The target is large ribosomal subunit protein uL24 from Legionella pneumophila.

Target sequence: MKRIKSGDEVIVIAGKSKGHIGKVLRVIDDAVVVEGGNLIKKHIKPNPQKPENKGGIITREAPLHVSNVAHYNPVTKKADKVGFKYLESNGVSKKVRYYKSNNEIIDRI

Starting minibinder sequence: DDMERLFRYLRRVERALGEAERRGTRRTYFRALRAFGALLREMRRVFGDTDFVRFWFDNHGLAARRGSVRLFRYIVDELRAVLEEIAQ

The predicted pose of the binder on its target:
């Protein structure tokens, strides 16, 4: 079971975006793309030879290594660690993730 | 022109990356990394040593350190989209 999944709320704990809180957009092997995190912008000048090209700003999120992010606990408002445990329902055992600081279950079904 | 040159470099990266995806060898991966490095140096010549260009050099370093073909493909696809927007 992966510690970080798409849709998880994380906080960047290292690098240029340290302190940024956002939702995981993608997980690519051991890298993640975080909404609004690790942004770069490029101003594109208008091209007078192509009036339909009005210029603008290109914005992109760069991938981050998973070691540079941590789960963000919305109750404690802090970076947190996650644990795994089993919940039993109707004789079926299901592995879930939980925030270690307050034992709140992360996985919502 | 400069943008045509950049797209020629990009196509070389994409061909080398495709080979790395097919063969899955360290040699083909590093060949793709070298091609990406060449593209980035040409981007530096065209756009200057800006935060925009340094962003992609950082991504080159990440791809080299992680050794992930999937991550490398993601980075290259993003760069293509950006260069296409610039060329419009």
């Amino acid at each position: 079971m992966k510690r970080i999944k798409s849709g998880d709320e994380v906080i960047v704990i290292a690098g240029k975006s340290k302190g940024h809180i956002g939702k995981v957009l993608r997980v690519i092997d051991d890298a993640v793309v975080v909404e609004g995190g690790n942004l770069i912008k490029k101003h594109i000048k208008p091209n007078p030879q192509k009036p339909e090209n009005k210029g603008g700003i290109i914005t992109r999120e760069a991938p981050l290594h998973v070691s540079n992010v941590a789960h963000y606990n919305p109750v404690t408002k802090k970076a947190d660690k996650v644990g795994f445990k089993y919940l039993e329902s109707n004789g079926v055992s299901k592995k879930v993730r939980y925030y270690k600081s307050n034992n709140e279950i992360i996985d919502r079904i | 022109d400069d943008m045509e040159r950049l797209f020629r470099y990009l196509r070389r990266v994409e061909r080398a990356l495709g080979e790395a995806e097919r063969r899955g060898t360290r040699r083909t991966y590093f060949r793709a990394l070298r091609a990406f490095g060449a593209l980035l140096r040409e981007m530096r010549r065209v756009f200057g040593d800006t935060d925009f260009v340094r962003f992609w050099f950082d991504n080159h370093g990440l791809a080299a350190r992680r050794g992930s073909v999937r991550l490398f493909r993601y980075i290259v696809d993003e760069l293509r989209a950006v260069l296409e927007e610039i060329a419009q």

The structures here are computed, so every effect on binding is a prediction rather than a measurement.

The first trial makes the substitution Y74V in helix 4 of the binder, and the model expects diminished binding. The tyrosine lies against the target's R26, I28, V33 and P63, a largely nonpolar patch built mostly from strands. With valine there, the model cannot place the binder reliably. Valine is hydrophobic but short, and probably cannot span the surface that the ring covers. The starting design remains the incumbent, the best design so far and the one each new trial builds on.

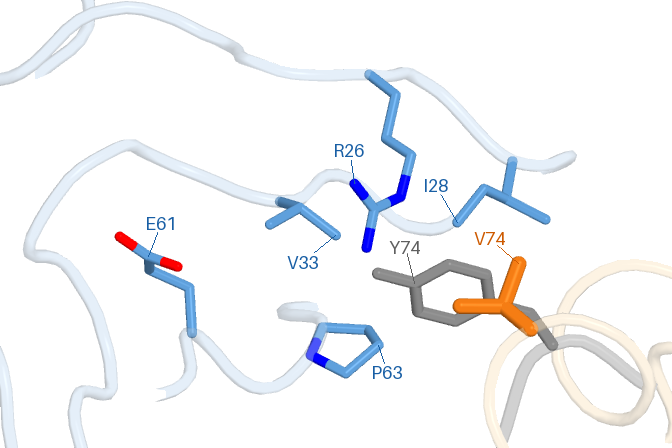
Y74V beside target residues R26, I28, V33 and P63, with the old side chain in gray, the new one in orange and the target's residues in blue. In every panel, a dashed line is a polar contact in that particular model; the discussion ignores those that don't recur across predictions.

Next, R66N and E85R together are a large predicted gain for binding. In helix 3, the binder's R66 forms a salt bridge with target D30 and both touches and hydrogen-bonds to target H65, whereas asparagine only grazes that area. In helix 4, the binder's E85 rests on target I58 and pairs with target R60; arginine gives up that salt bridge, keeps I58 and reaches target I44. The binder's F55 also trades target A62 for K16 and L39. Losing salt bridges is evidently compatible with a better prediction, though this trial cannot divide the credit. Both substitutions are carried forward.

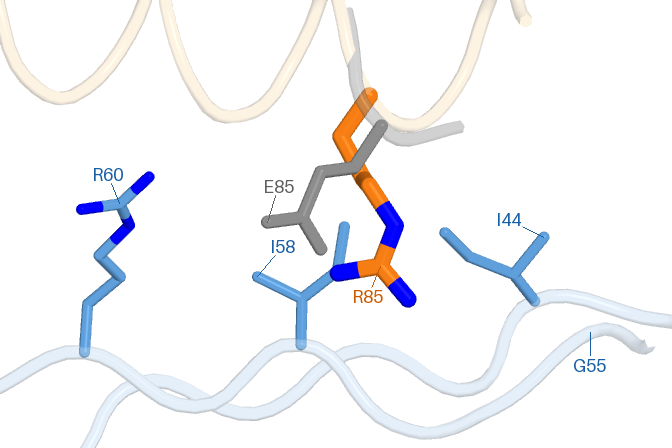
E85R with target residues I44, G55, I58 and R60.

Against the target, the A81I variant is predicted to perform better than the incumbent. Alanine at this helix 4 position hardly reaches the target's R60, while isoleucine settles against it. An arginine has a hydrocarbon stem beneath its charged tip, and covering some of that stem may be the benefit. Elsewhere, the binder's F55 leaves target K16, and its R85 and I86 leave target I44. A81I joins the incumbent.

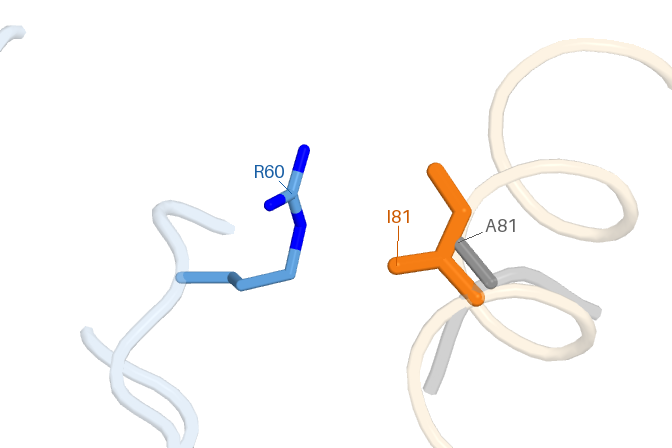
A81I next to the target's R60.

With L71G, binding is expected to decrease sharply relative to the incumbent. The binder's L71, in helix 4, nestles among the target's I28, A31 and P63, and the glycine variant has no dependable bound arrangement. Glycine removes the nonpolar side chain and also tends to loosen a helix, so either effect could contribute. The leucine stays.

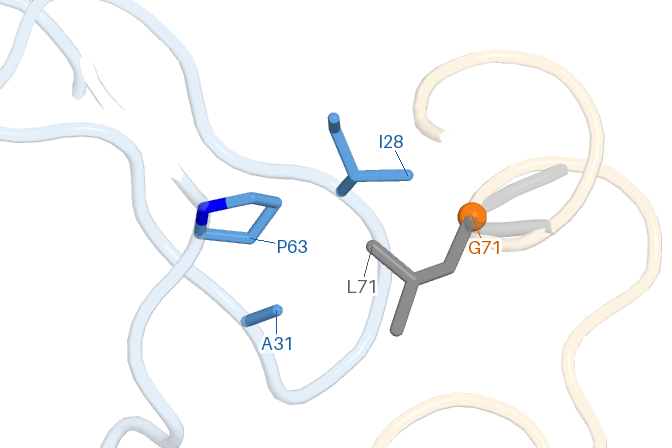
L71G laid onto the earlier design's pose, with target residues I28, A31 and P63.

Given R85Y, the model expects greatly diminished binding. The binder's arginine touches target I58. Tyrosine keeps that contact and adds target I44, which the neighboring binder residue I86 also regains. The contacts do not explain the loss, and they show that touching more of the target need not improve a design. The incumbent keeps R85.

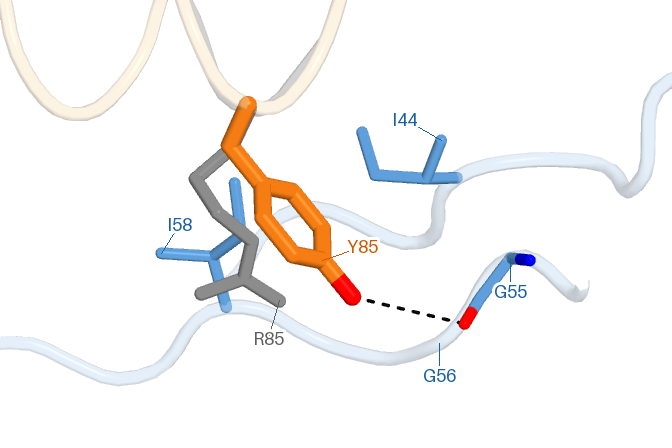
R85Y with target residues I44, G55, G56 and I58.

The pair F52Q and Y74A is a large predicted loss for binding. The binder's F52, in helix 3, lies against target I40 and K42, while its Y74 covers target R26, I28, V33 and P63. With both rings gone, the model finds no convincing way to dock the binder. Stripping nonpolar surface from separate parts of the interface is a likely cause, but the cost of F52Q alone cannot be read from this trial. Neither substitution is kept.

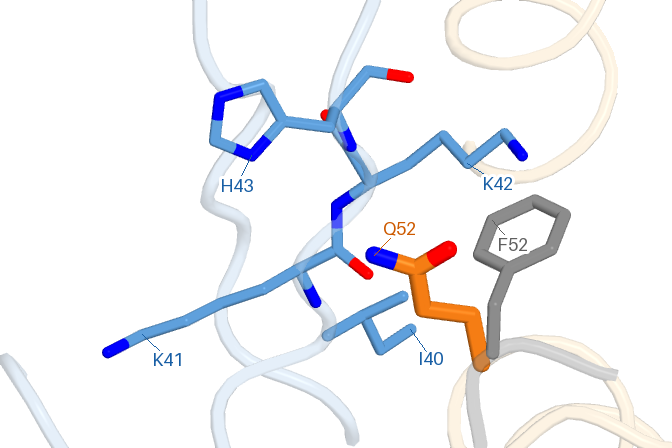
F52Q laid onto the earlier design's pose, with target residues I40, K41, K42 and H43.

The variant carrying F47I and N66S performs better than the incumbent in the model. At binder position 47, in helix 2, phenylalanine and isoleucine alike only brush the target's K42. At position 66, serine replaces the asparagine's glancing contacts with a hydrogen bond to target D30. Meanwhile, the binder's I81 slips off target R60. The new hydrogen bond is a plausible contributor, although neither substitution is tested alone. Both go into the incumbent.

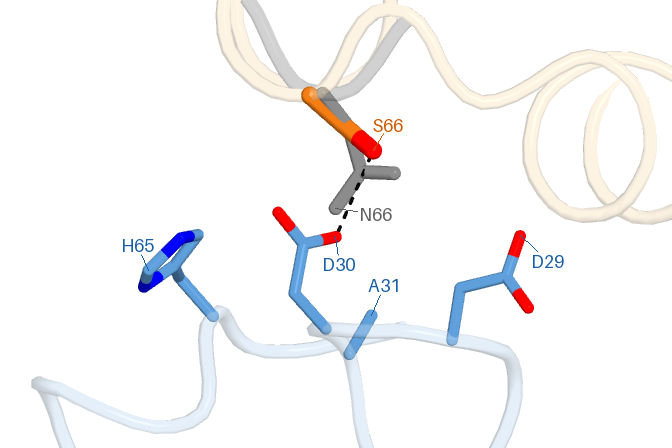
N66S with target residues D29, D30, A31 and H65.

Once Y74Q is introduced, binding is expected to fall far below that of the incumbent. Glutamine still meets the target's I28, but it lets go of R26, V33 and P63. A flexible polar side chain seems a poor stand-in for a broad, flat ring on this mostly nonpolar surface. Y74 is retained.

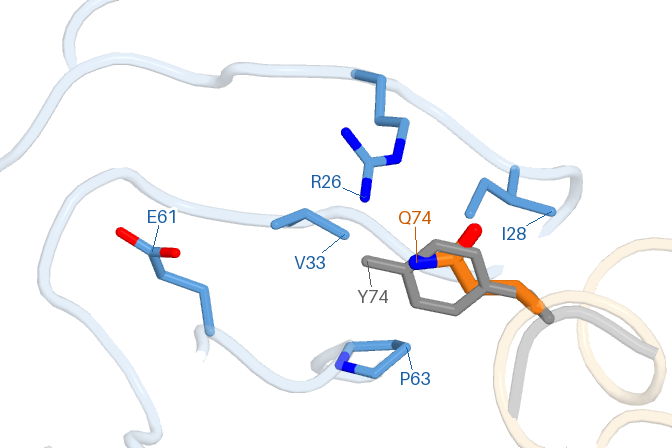
Y74Q with target residues R26, I28, V33, E61 and P63.

For V82I, the model expects binding that is essentially unaltered. The binder's V82, in helix 4, contacts target I58, and isoleucine's extra carbon extends that contact to target R60. The site appears to have room for either branched hydrophobic residue, with no clear reward for the larger one. The incumbent keeps its valine.

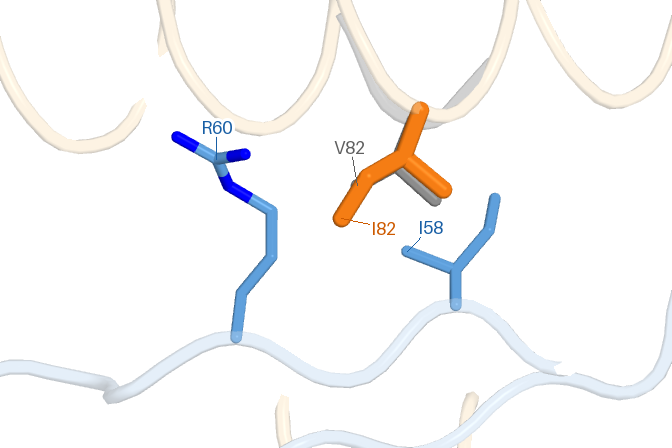
V82I with the target's I58 and R60.

L62N is a large loss for predicted binding. From helix 3, the binder's leucine leans on P63 and H65 in a target loop, while asparagine holds no lasting contact with the target. A salt bridge between binder D58 and target K16 disappears too, although binder F55 picks up target A62. Asparagine is close to leucine in size but polar, which suggests that nonpolar character matters here. The substitution is dropped.

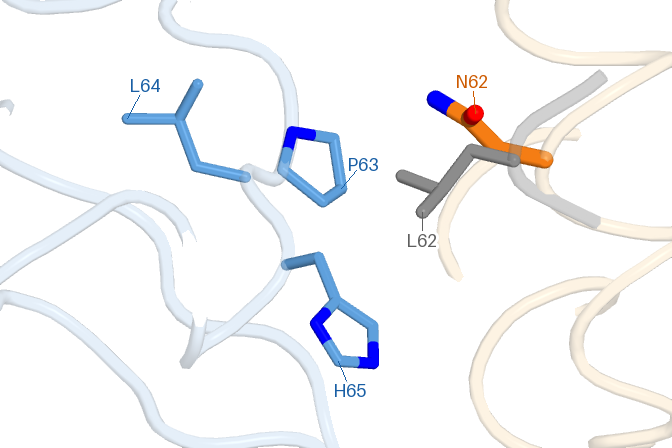
L62N with target residues P63, L64 and H65.

The R85E variant, which restores the starting residue, is predicted to perform far worse than the incumbent. Both side chains touch target I58, but glutamate does not recover its earlier salt bridge with target R60, and the binder's Q88 loses its backbone hydrogen bond to target N53. A less secure binder tail may be part of the explanation. This trial isolates position 85 and favors arginine over glutamate in the present design, suggesting that E85R contributed to the earlier paired gain. R85 stays.

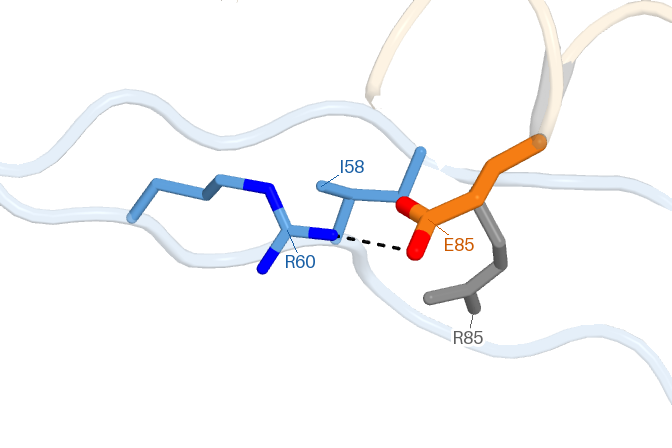
R85E with the target's I58 and R60.

With Y74W in place, binding is expected to drop steeply relative to the incumbent. Where tyrosine fits across the target's R26, I28, V33 and P63, tryptophan leaves the binder's placement uncertain. Being aromatic is apparently not enough: the larger double ring may be the wrong shape, and it lacks tyrosine's hydroxyl. The incumbent is unchanged.

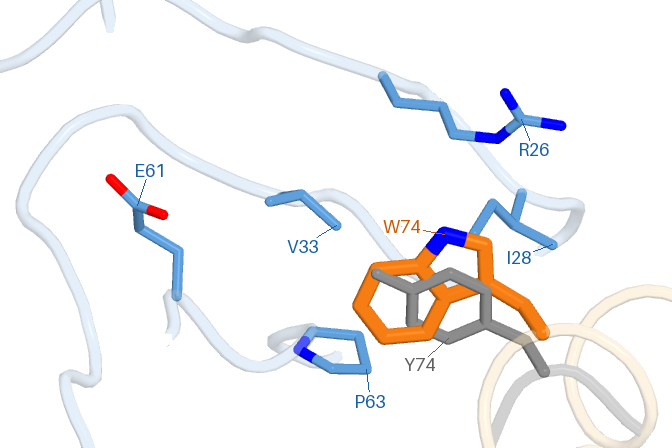
Y74W with target residues R26, I28, V33, E61 and P63.

Given Y74L, the model expects much weaker binding. The tyrosine's contacts with target R26, I28, V33 and P63 again give way to a complex that cannot be modeled with confidence. Leucine is nonpolar but has neither the reach nor the flat face of the ring. Since smaller, polar and bulkier replacements all fare worse, the likeliest reading is that this patch suits tyrosine's particular shape and chemistry. Y74 remains.

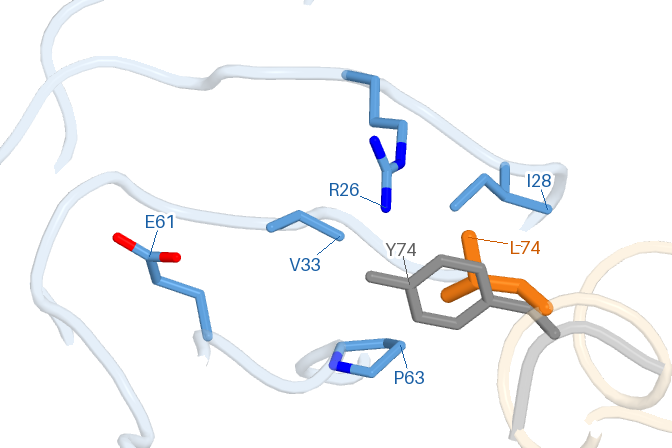
Y74L with target residues R26, I28, V33, E61 and P63.

I86Q is a large computed loss for binding. Near the end of helix 4, the binder's isoleucine presses against target K42. Glutamine instead hydrogen-bonds to that lysine and touches target I44, while binder F55 shifts from target L39 to A62. A hydrogen bond near the surface competes with water, so it may be worth less than the nonpolar contact it replaces. The isoleucine is kept.

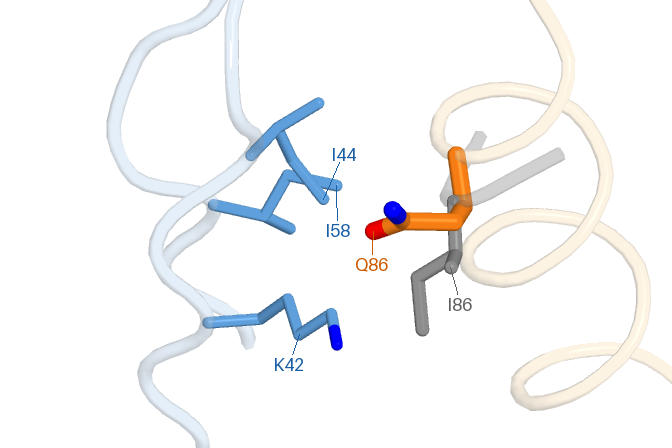
I86Q with target residues K42, I44 and I58.

Against the target, the F55G variant is predicted to do better than the incumbent. The binder's F55, in helix 3, contacts target K16, L39 and I40, whereas glycine scarcely reaches I40. Contacts shift elsewhere as well. Binder I75 takes over target P63 from binder Y74, binder V82 moves from target I58 to R60, and binder D58 loses its salt bridge with target K16. Removing the ring may let the binder settle more comfortably, but the local contacts alone do not account for the gain. F55G is carried forward.

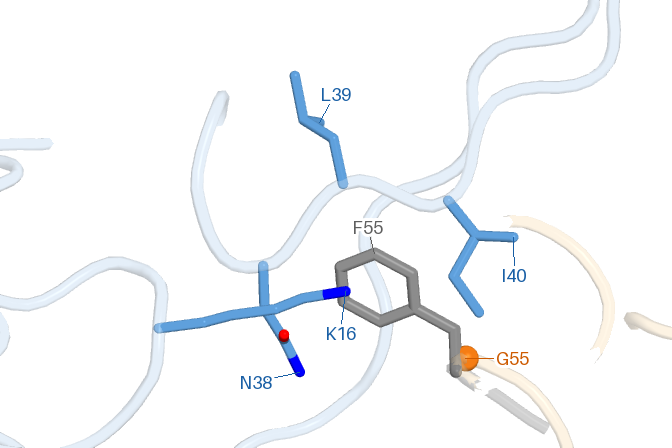
F55G with target residues K16, N38, L39 and I40.

With R85F, binding is expected to stay about level with the incumbent. The binder's arginine now rests on target I58 with its positive charge close to that of target R60. Phenylalanine removes this pairing of like charges and spreads over the target's I44, I57 and I58, yet brings no clear benefit. The contacts do not explain why phenylalanine is tolerated when tyrosine fares so poorly, though the two are tested in different versions of the binder. The incumbent keeps R85.

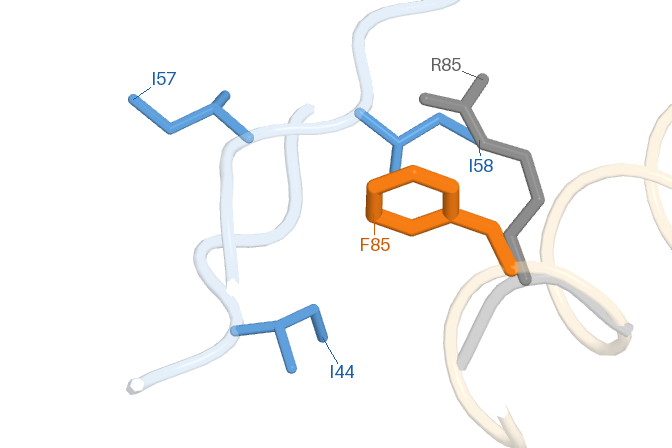
R85F with target residues I44, I57 and I58.

The best design overall is the incumbent that emerges from the F55G trial. It differs from the start by F47I, F55G, R66S, A81I and E85R, is predicted to bind far better, and has a confidently modeled interface.

Final sequence: DDMERLFRYLRRVERALGEAERRGTRRTYFRALRAFGALLREMRRVIGDTDFVRGWFDNHGLAARSGSVRLFRYIVDELRIVLERIAQ

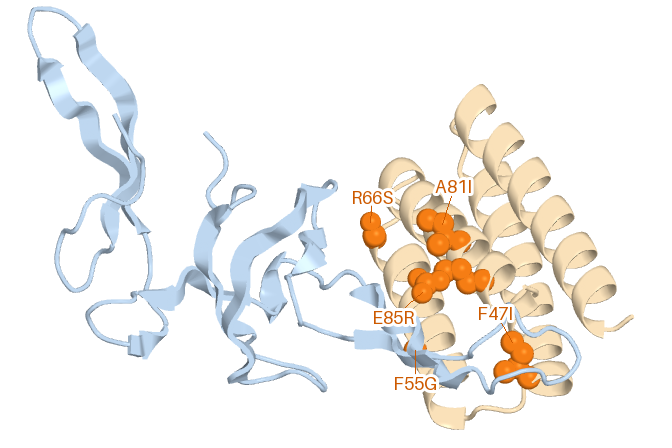
The whole final complex, with the target in pale blue, the binder in pale orange and the side chains that differ from the start as orange spheres.

The predictions favor a binder that covers the target's nonpolar patch around I28, A31, V33 and P63 with closely fitting side chains. On the binder, that means tyrosine at 74 and leucine at 71 and 62, with I75 alongside. A second region, around the target's I40, K42 and I44, is met by the binder's aromatic F52 and W56 and its hydrophobic I86, of which only I86 is tested alone. Polar contacts complete the modeled interface, also without individual tests: binder S68 and R70 engage target D29, binder E78 pairs with target R60, and binder Q88 makes a backbone hydrogen bond to target N53.

Around that core, the predictions favor isoleucine over alanine at binder position 81, glycine over phenylalanine at 55, and I47 with S66 as a pair. Position 82 accepts valine or isoleucine. Position 85 does well with arginine, or with phenylalanine in the final design, and poorly with glutamate or tyrosine where they are tried. Above all, the predictions argue against replacing the binder's Y74, stripping the side chain from L71, or putting polar amides at 62 and 86, even when the exchange offers a new hydrogen bond.